The surface this binder covers is a largely hydrophobic stretch of helices, with an arginine at one edge and the target's C-terminal loop alongside. It belongs to an HTH marR-type domain-containing protein from Gluconobacter, and the binder is a three-helix minibinder of 63 residues. All structures and binding effects described here are computed predictions, not experimental measurements.

Target sequence: MAVHYNSSILRDSSFHDMGLTFHVLRLSSLWRAQLDRLLRPEGMTLATMRPMAYLMVMGNGMKQSDLASVMGVDSSALVRVLDHLGREGLISRKPDPQDRRSNLLVLTEAGCERCRQFHRIAADLEARLTEGLPSDAVAMIRSQLGTMEGKFSLSGFSFP

Starting binder: MSEEEKKLMRFYMNIIIDDLHENYGDKMSYSEMEKEMDEFMEKYGSKEELAEFFKELIKFLKQ

Backbone model:
Amino acid sequence: MAVHYNSSILRDSSFHDMGLTFHVLRLSSLWRAQLDRLLRPEGMTLATMRPMAYLMVMGNGMKQSDLASVMGVDSSALVRVLDHLGREGLISRKPDPQDRRSNLLVLTEAGCERCRQFHRIAADLEARLTEGLPSDAVAMIRSQLGTMEGKFSLSGFSFP
Amino acid sequence: MSEEEKKLMRFYMNIIIDDLHENYGDKMSYSEMEKEMDEFMEKYGSKEELAEFFKELIKFLKQ
């Protein structure tokens, strides 16, 4: 375990008045790492689940170019992920009823079940991490984090 | 949609919001995107209507 992260601040054992900053960053990293640990044995990664999220919400399917556009990714990078998903039987193509010359990417039934499995794993992790906390405390944490997120609004955000 | 389906859709909508904020966060905050989605889900609630809502949101963000 010789990873030298530039983390002199993180190795300082004294509590600074910036303690909330470090707890949020640390928790985010730990949470992601644990989620990844639970997902990988099941053959899932965030990279493969991102396009599936769009197809799950856009139940009638999407053209590949539209998917690349909304995800803000290069088409060639998306092709690689879609080819993988296709080989796994998680997506397929069907004729676009609006344009018979083009195809829509759709989730297969296996793809839908993969999405349900991902959600179950994520939900179980959150349940375990919040176990033992009072429900009032969990609700307050969620509310205050949302309040802080709102301060990054584009429509005239400014610190007081 | 059933309650189970709503939970599943909210989960995936949150993944999409993270993605949209990364690419278009200059135009809407997380709170604004979540508010629009919650209001829409409360008012309507079919998968077809949700898909159309996201098409319109994405068009707005790409302006």
């Amino acid at each position: 375990m010789a990873v030298h992260y530039n983390s002199s601040i993180l190795r300082d054992s004294s509590f600074h008045d910036m303690g909330l900053t470090f707890h949020v960053l640390r928790l985010s990293s730990l949470w992601r790492a644990q989620l990844d640990r639970l997902l990988r044995p099941e053959g899932m990664t965030l990279a493969t689940m991102r396009p599936m999220a769009y197809l799950m919400v856009m139940g009638n399917g999407m053209k590949q170019s539209d998917l690349a556009s909304v995800m803000g990714v290069d088409s060639s990078a998306l092709v690689r992920v879609l080819d993988h998903l296709g080989r796994e039987g998680l997506i397929s193509r069907k004729p676009d009823p609006q344009d018979r010359r083009s195809n829509l990417l759709v989730l297969t039934e296996a793809g839908c079940e993969r999405c349900r499995q991902f959600h179950r794993i994520a939900a179980d992790l959150e349940a375990r991490l919040t176990e033992g906390l009072p429900s009032d405390a969990v609700a307050m944490i969620r509310s205050q984090l949302g309040t802080m997120e709102g301060k990054f609004s584009l429509s005239g955000f400014s610190f007081p | 949609m059933s309650e189970e389906e709503k939970k599943l859709m909210r989960f995936y909508m949150n993944i999409i919001i993270d993605d949209l904020h990364e690419n278009y966060g200059d135009k809407m905050s997380y709170s604004e995107m979540e508010k629009e989605m919650d209001e829409f889900m409360e008012k309507y609630g079919s998968k077809e209507e949700l898909a159309e809502f996201f098409k319109e949101l994405i068009k707005f963000l790409k302006q």

At the start, binder helix 1 lays L8, M9, F11, Y12, M13, I15 and I16 across a patch that includes target A53, M56, V57 and F118, while binder D19 forms a salt bridge with target R50. Helix 2 lies near the target's C-terminal loop, and helix 3 covers target V57, M58 and V70. Each mutant is made from the best design so far and compared with it.

What happens with D26G, which removes a helix 1 side chain that only grazes target L154?

Result: The mutant scores level with the starting design, which stays in place. Glycine makes only glancing contact with target S153 and L154, so the aspartate probably adds little.

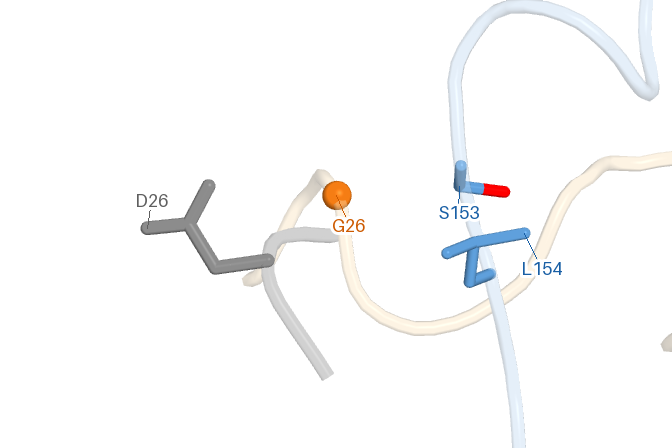
D26G is shown near target S153 and L154, with the old side chain in gray, the new residue in orange and the target's residues in blue. Each close-up shows one of several predicted models, with close polar atoms joined by dashes; the text counts only contacts that most of the models share.

Next door, binder K27 also just brushes target L154. Does K27R make a difference?

Result: There is no real change, and the swap is not kept. Arginine preserves the positive charge and merely skims target L154 and S155.

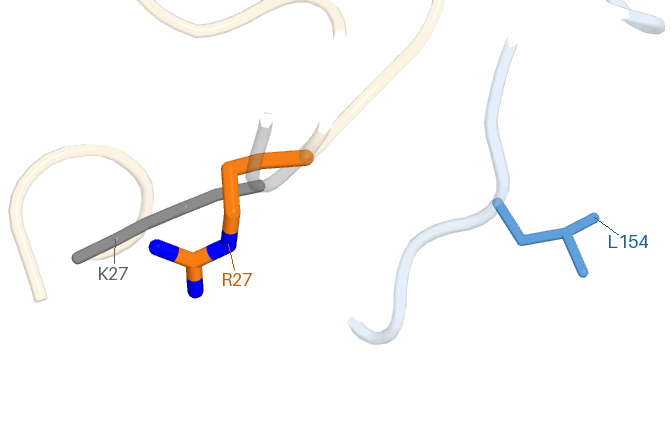
K27R is shown beside target L154.

Binder N23, on helix 1, hydrogen-bonds to the backbone of target M71, while D26 grazes target L154. How does N23Q/D26L fare?

Result: It scores about the same, and neither swap is carried forward. The longer glutamine bonds to the backbone of both target M71 and G72, and leucine rests on target F152. Binder I15 and D19 lose their packing on target A53 and Y54, respectively, which may offset those gains.

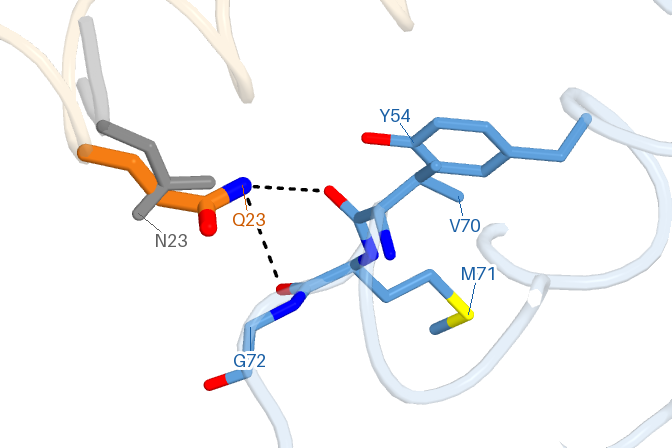
N23Q is shown with target Y54, V70, M71 and G72.

On helix 1, Y12 sits among target A53, M56, C115 and F118 and hydrogen-bonds to the backbone of C115. On helix 3, A51 touches target M58. What would you expect from Y12F/A51I?

Result: This pair scores below the starting design and is dropped. Both new side chains keep their packing partners, but phenylalanine has no hydroxyl for the bond to C115. Binder N23 also loses its bond to target M71, although binder S29 and S31 pick up contacts. The missing hydroxyl is a plausible cause, but it cannot be separated from the added bulk at position 51.

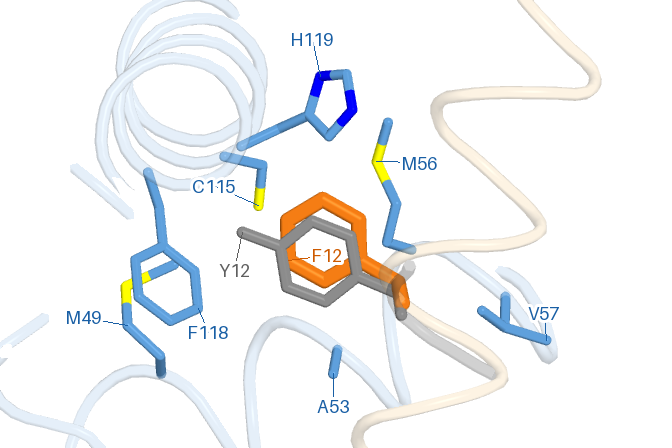
Y12F is shown among target residues including A53, M56, C115 and F118.

What about K7M/N23E, which replaces a helix 1 lysine that scarcely reaches target H119, along with the asparagine bonded to target M71?

Result: The two designs come out roughly even, so the starting one stays. Methionine remains at the fringe of H119, and glutamate finds no lasting partner. Contacts shift elsewhere, with binder Y44 gaining target F159 and binder K62 losing its bond to target S69. The asparagine's hydrogen bond appears dispensable here.

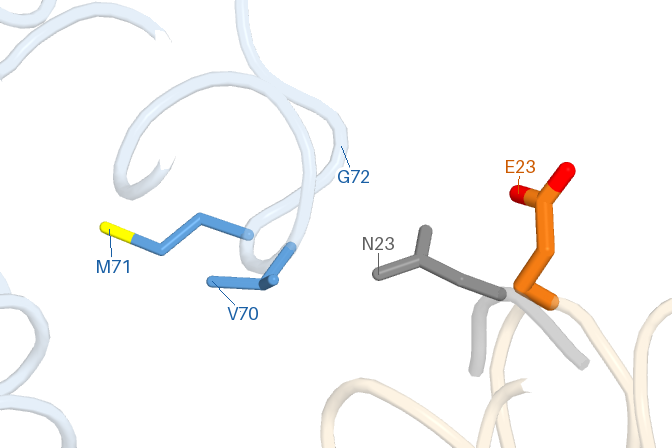
N23E is shown near target V70, M71 and G72.

Besides its salt bridge to target R50, D19 on helix 1 packs against and hydrogen-bonds to target Y54. F54 on binder helix 3 covers target V57 and M58. Where does D19V/F54D land?

Result: It scores far below the starting design and is discarded. The binder can no longer be placed on the target with confidence, so new contacts cannot be read. Valine cannot form a salt bridge, and aspartate brings charge to a hydrophobic contact; either or both could be responsible.

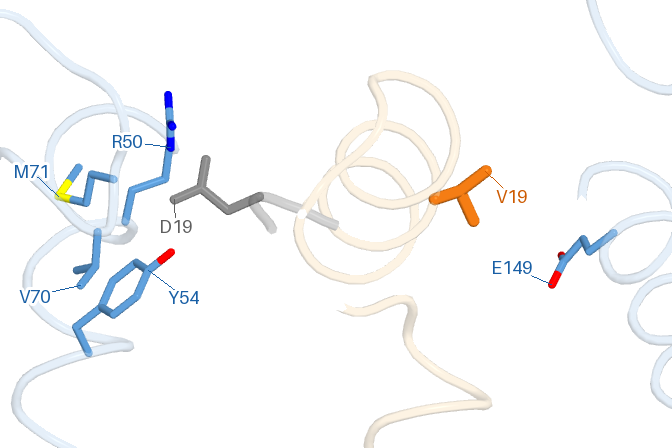
D19V is shown with the mutant laid onto the earlier design's pose, near target R50, Y54, V70, M71 and E149.

Binder I16, on helix 1, nestles against target A53, Y54 and V57, and binder A51 meets target M58. What does I16W/A51W do?

Result: The mutant falls far below the starting design and is rejected, with no reliable bound arrangement predicted. A likely explanation is that one or both tryptophans are too large for spaces that fit isoleucine and alanine.

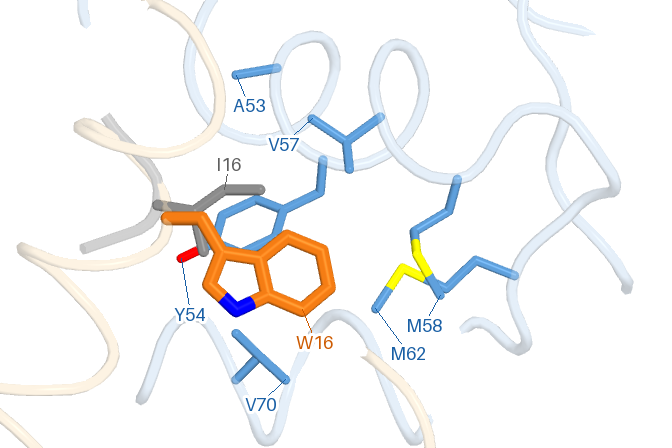
I16W is shown with target residues including A53, Y54, V57 and M58.

F11 on helix 1 lies across target F118, H119 and A122. How does the design respond to F11V?

Result: It scores below the starting design, so phenylalanine stays. Valine still touches F118 and H119 but no longer reaches A122. Binder L8 loses target M56 and binder Y12 loses target F118, despite some new contacts nearby. The larger ring probably both covers this patch and helps seat its neighbors.

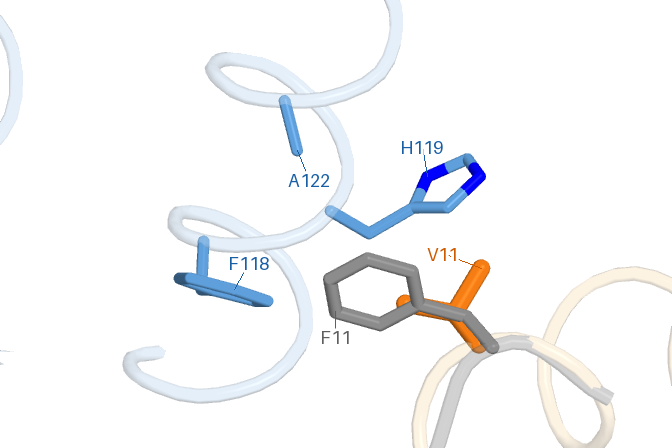
F11V is shown against target F118, H119 and A122.

Suppose N23K puts a positive charge in place of the asparagine that bonds to the backbone of target M71. What follows?

Result: The score hardly moves, and the swap is left behind. Lysine lies against target M71 and G72, apparently an even trade of a hydrogen bond for packing.

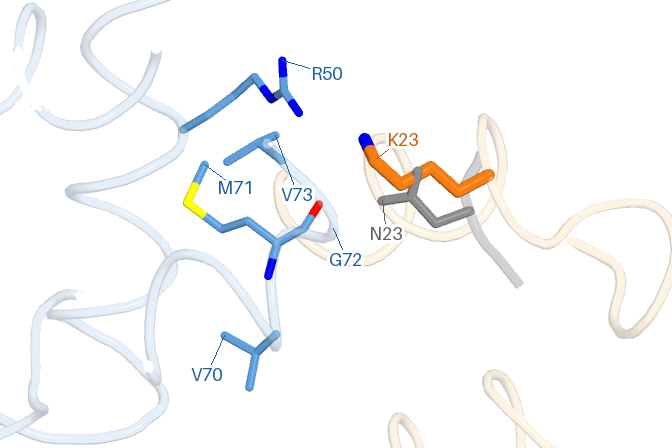
N23K is shown with target R50, V70, M71, G72 and V73.

K55, on helix 3, makes only faint contact with target M58 and N60. What comes of K55Y?

Result: This mutant scores above the starting design and becomes the best design so far. Tyrosine packs against target M58, as binder I58 now does, and binder K62 gains a bond to the backbone of target S69, while binder E32 loses its bond to target S155. A broad aromatic ring probably suits the methionine better than a flexible, charged lysine.

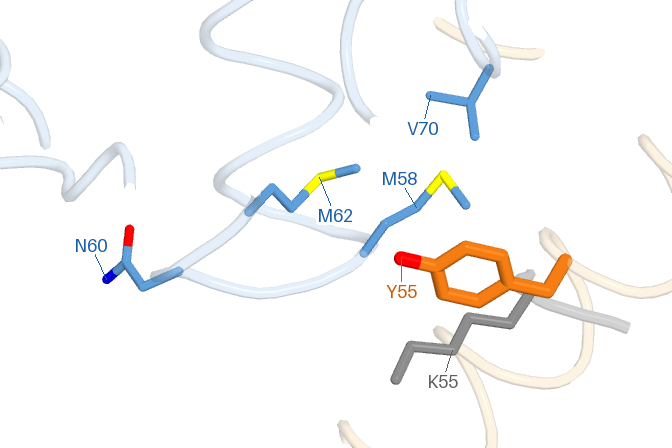
K55Y is shown with target M58, N60, M62 and V70.

With K55Y carried forward, binder Y55 rests on target M58, and L8 on helix 1 touches target M56, R116 and H119. How does L8M/Y55R compare?

Result: It scores below the best design so far and is dropped. Methionine keeps leucine's partners, while arginine exchanges packing on M58 for a hydrogen bond to its backbone. Losing the ring may be costly, but L8M could contribute too.

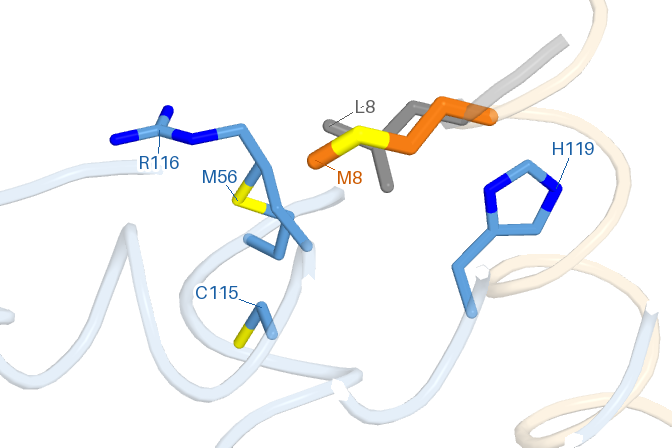
L8M is shown with target M56, C115, R116 and H119.

E36, on helix 2, leans on F157 in the target's C-terminal loop. What is the effect of E36L?

Result: The swap scores below the best design so far, and glutamate stays. Although leucine is more hydrophobic, it holds no steady contact with the target. Glutamate's longer reach may be what maintains the contact with F157.

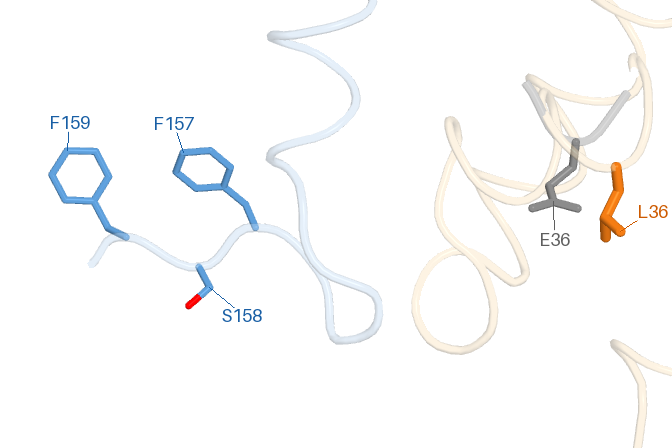
E36L is shown near target F157, S158 and F159.

Binder L8 touches target M56, R116 and H119, and binder D26 grazes target L154. What do you predict for L8M/D26G?

Result: The combination comes in below the best design so far and is not kept. Methionine has the same partners as leucine, and glycine only brushes target S153 and L154, so the contacts do not explain the drop. Since D26G alone is neutral in the starting design, suspicion falls on L8M, though it is not tested by itself.

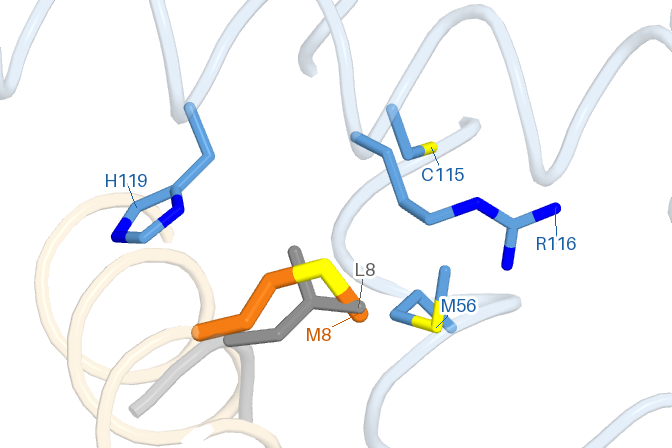
L8M is shown beside target M56, C115, R116 and H119.

Binder Y12 now contacts target M49 as well as A53, M56, C115 and F118, and still bonds to the backbone of C115. What happens with Y12W?

Result: It scores on a par with the best design so far, which keeps its tyrosine. Tryptophan retains the same packing and the backbone bond, and binder I15 gains contact with target M49. Tyrosine and tryptophan can both donate a side-chain hydrogen bond and phenylalanine cannot, which supports the idea that a donor matters here.

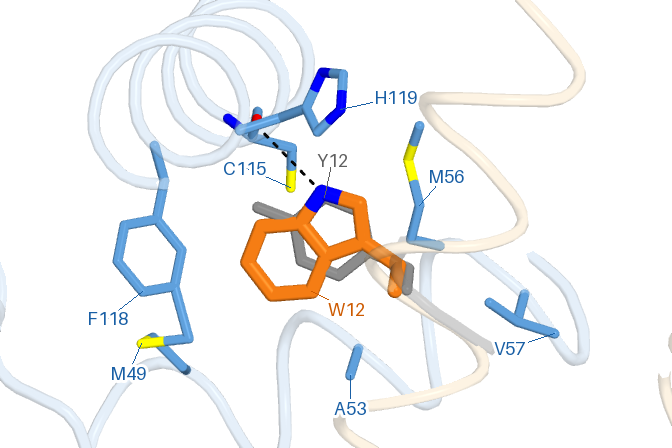
Y12W is shown among target residues including M49, A53, M56, C115 and F118.

Near the end of helix 3, F60 lies against target G156 and F157. How does F60N turn out?

Result: The mutant scores below the best design so far and is set aside. Asparagine makes no lasting target contact, probably because a small polar group cannot replace a ring against this part of the loop.

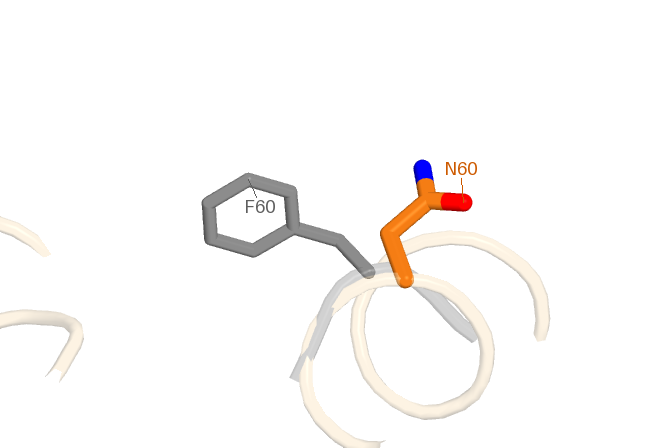
F60N is shown with the old binder laid onto the new pose, and no target residue is close enough to be drawn.

In the best design so far, binder N23 only brushes target M71, and G45, in the loop between helices 2 and 3, has no steady target contact. What does N23R/G45N bring?

Result: It scores above the best design so far, and both swaps are carried forward. Arginine hydrogen-bonds to target Y54 and to the backbone of V70 and M71, and packs against M71, which may outweigh its closeness to the like charge of target R50. Binder Y55 also gains contact with target V70. N45 has no steady contact, so arginine is the likelier contributor, but an effect through the binder's loop cannot be excluded.

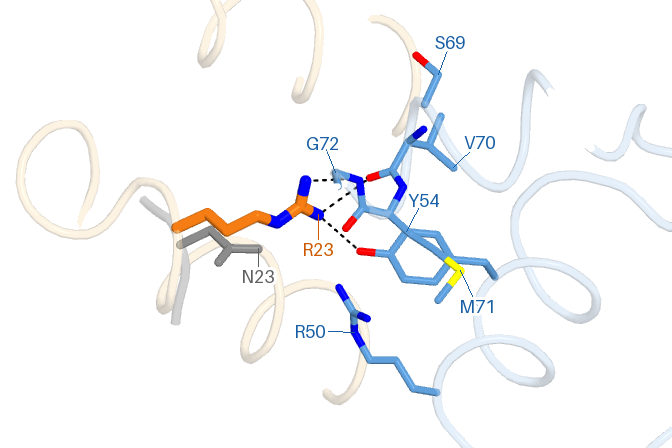
N23R is shown with target R50, Y54, S69, V70, M71 and G72.

Binder Y55 now spans target M58 and V70. Does removing its hydroxyl with Y55F matter?

Result: The score is essentially unchanged, and tyrosine stays. Phenylalanine keeps M58 and loses V70, suggesting that the ring against methionine is the useful part.

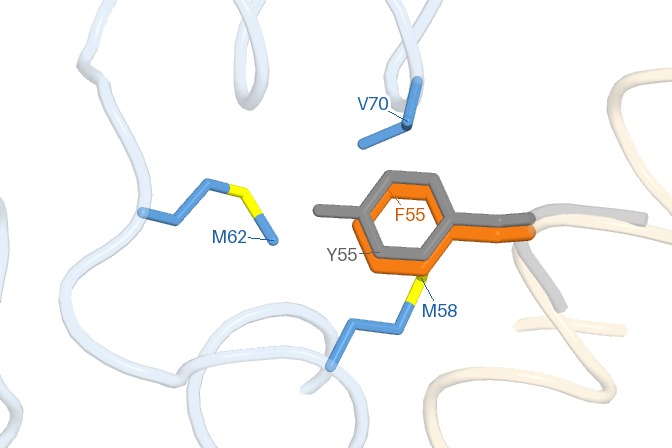
Y55F is shown with target M58, M62 and V70.

What if F60W enlarges the helix 3 ring that rests on target G156 and F157?

Result: It about matches the best design so far and is not adopted. Tryptophan keeps both partners, while binder E32 gains contact with target S155 and binder L8 loses target M56. Either ring seems to serve.

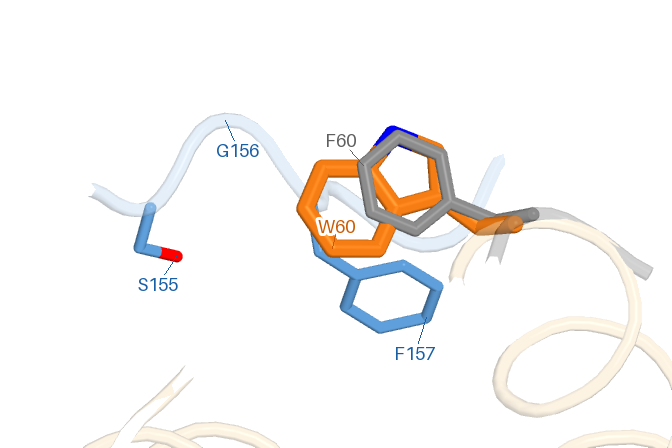
F60W is shown with target S155, G156 and F157.

The best design overall is N23R/G45N/K55Y. It scores far above the starting design, and its interface is predicted with confidence.

Final binder: MSEEEKKLMRFYMNIIIDDLHERYGDKMSYSEMEKEMDEFMEKYNSKEELAEFFYELIKFLKQ

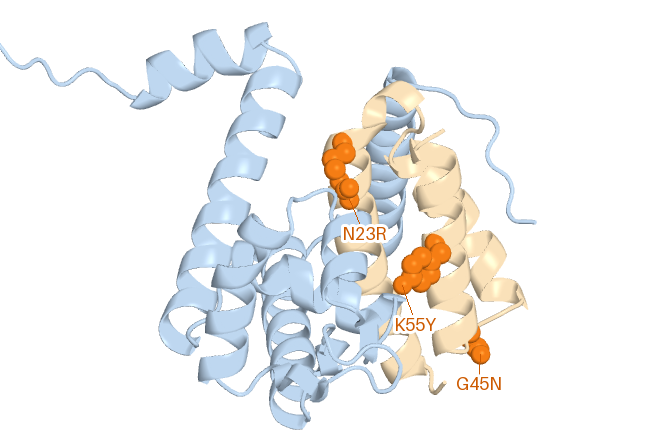
The whole final complex is shown with the target in pale blue, the binder in pale orange and the side chains that differ from the start as orange spheres.

What, then, does this target want from a binder? The predictions favor a closely fitted hydrophobic face on helix 1: leucine at 8, phenylalanine at 11, isoleucine at 16, and at 12 an aromatic side chain that can donate a hydrogen bond to the backbone of target C115. At the polar edge, they favor keeping binder D19 opposite target R50, with an arginine at 23 reaching target Y54 and the backbone of V70 and M71, although that arginine is tested only alongside G45N. On helix 3, they favor aromatic rings at 54 and 55 over target M58, and at 60 against target G156 and F157, with E36 on helix 2 also meeting F157.

The predictions argue against replacing the rings at binder positions 11 and 60 with small side chains, and against leucine at 36. From paired swaps, and so with less certainty, they also disfavor methionine at 8, losing the donor at 12, arginine at 55, tryptophans at 16 and 51, and removing the salt bridge at 19 while placing a charge at 54.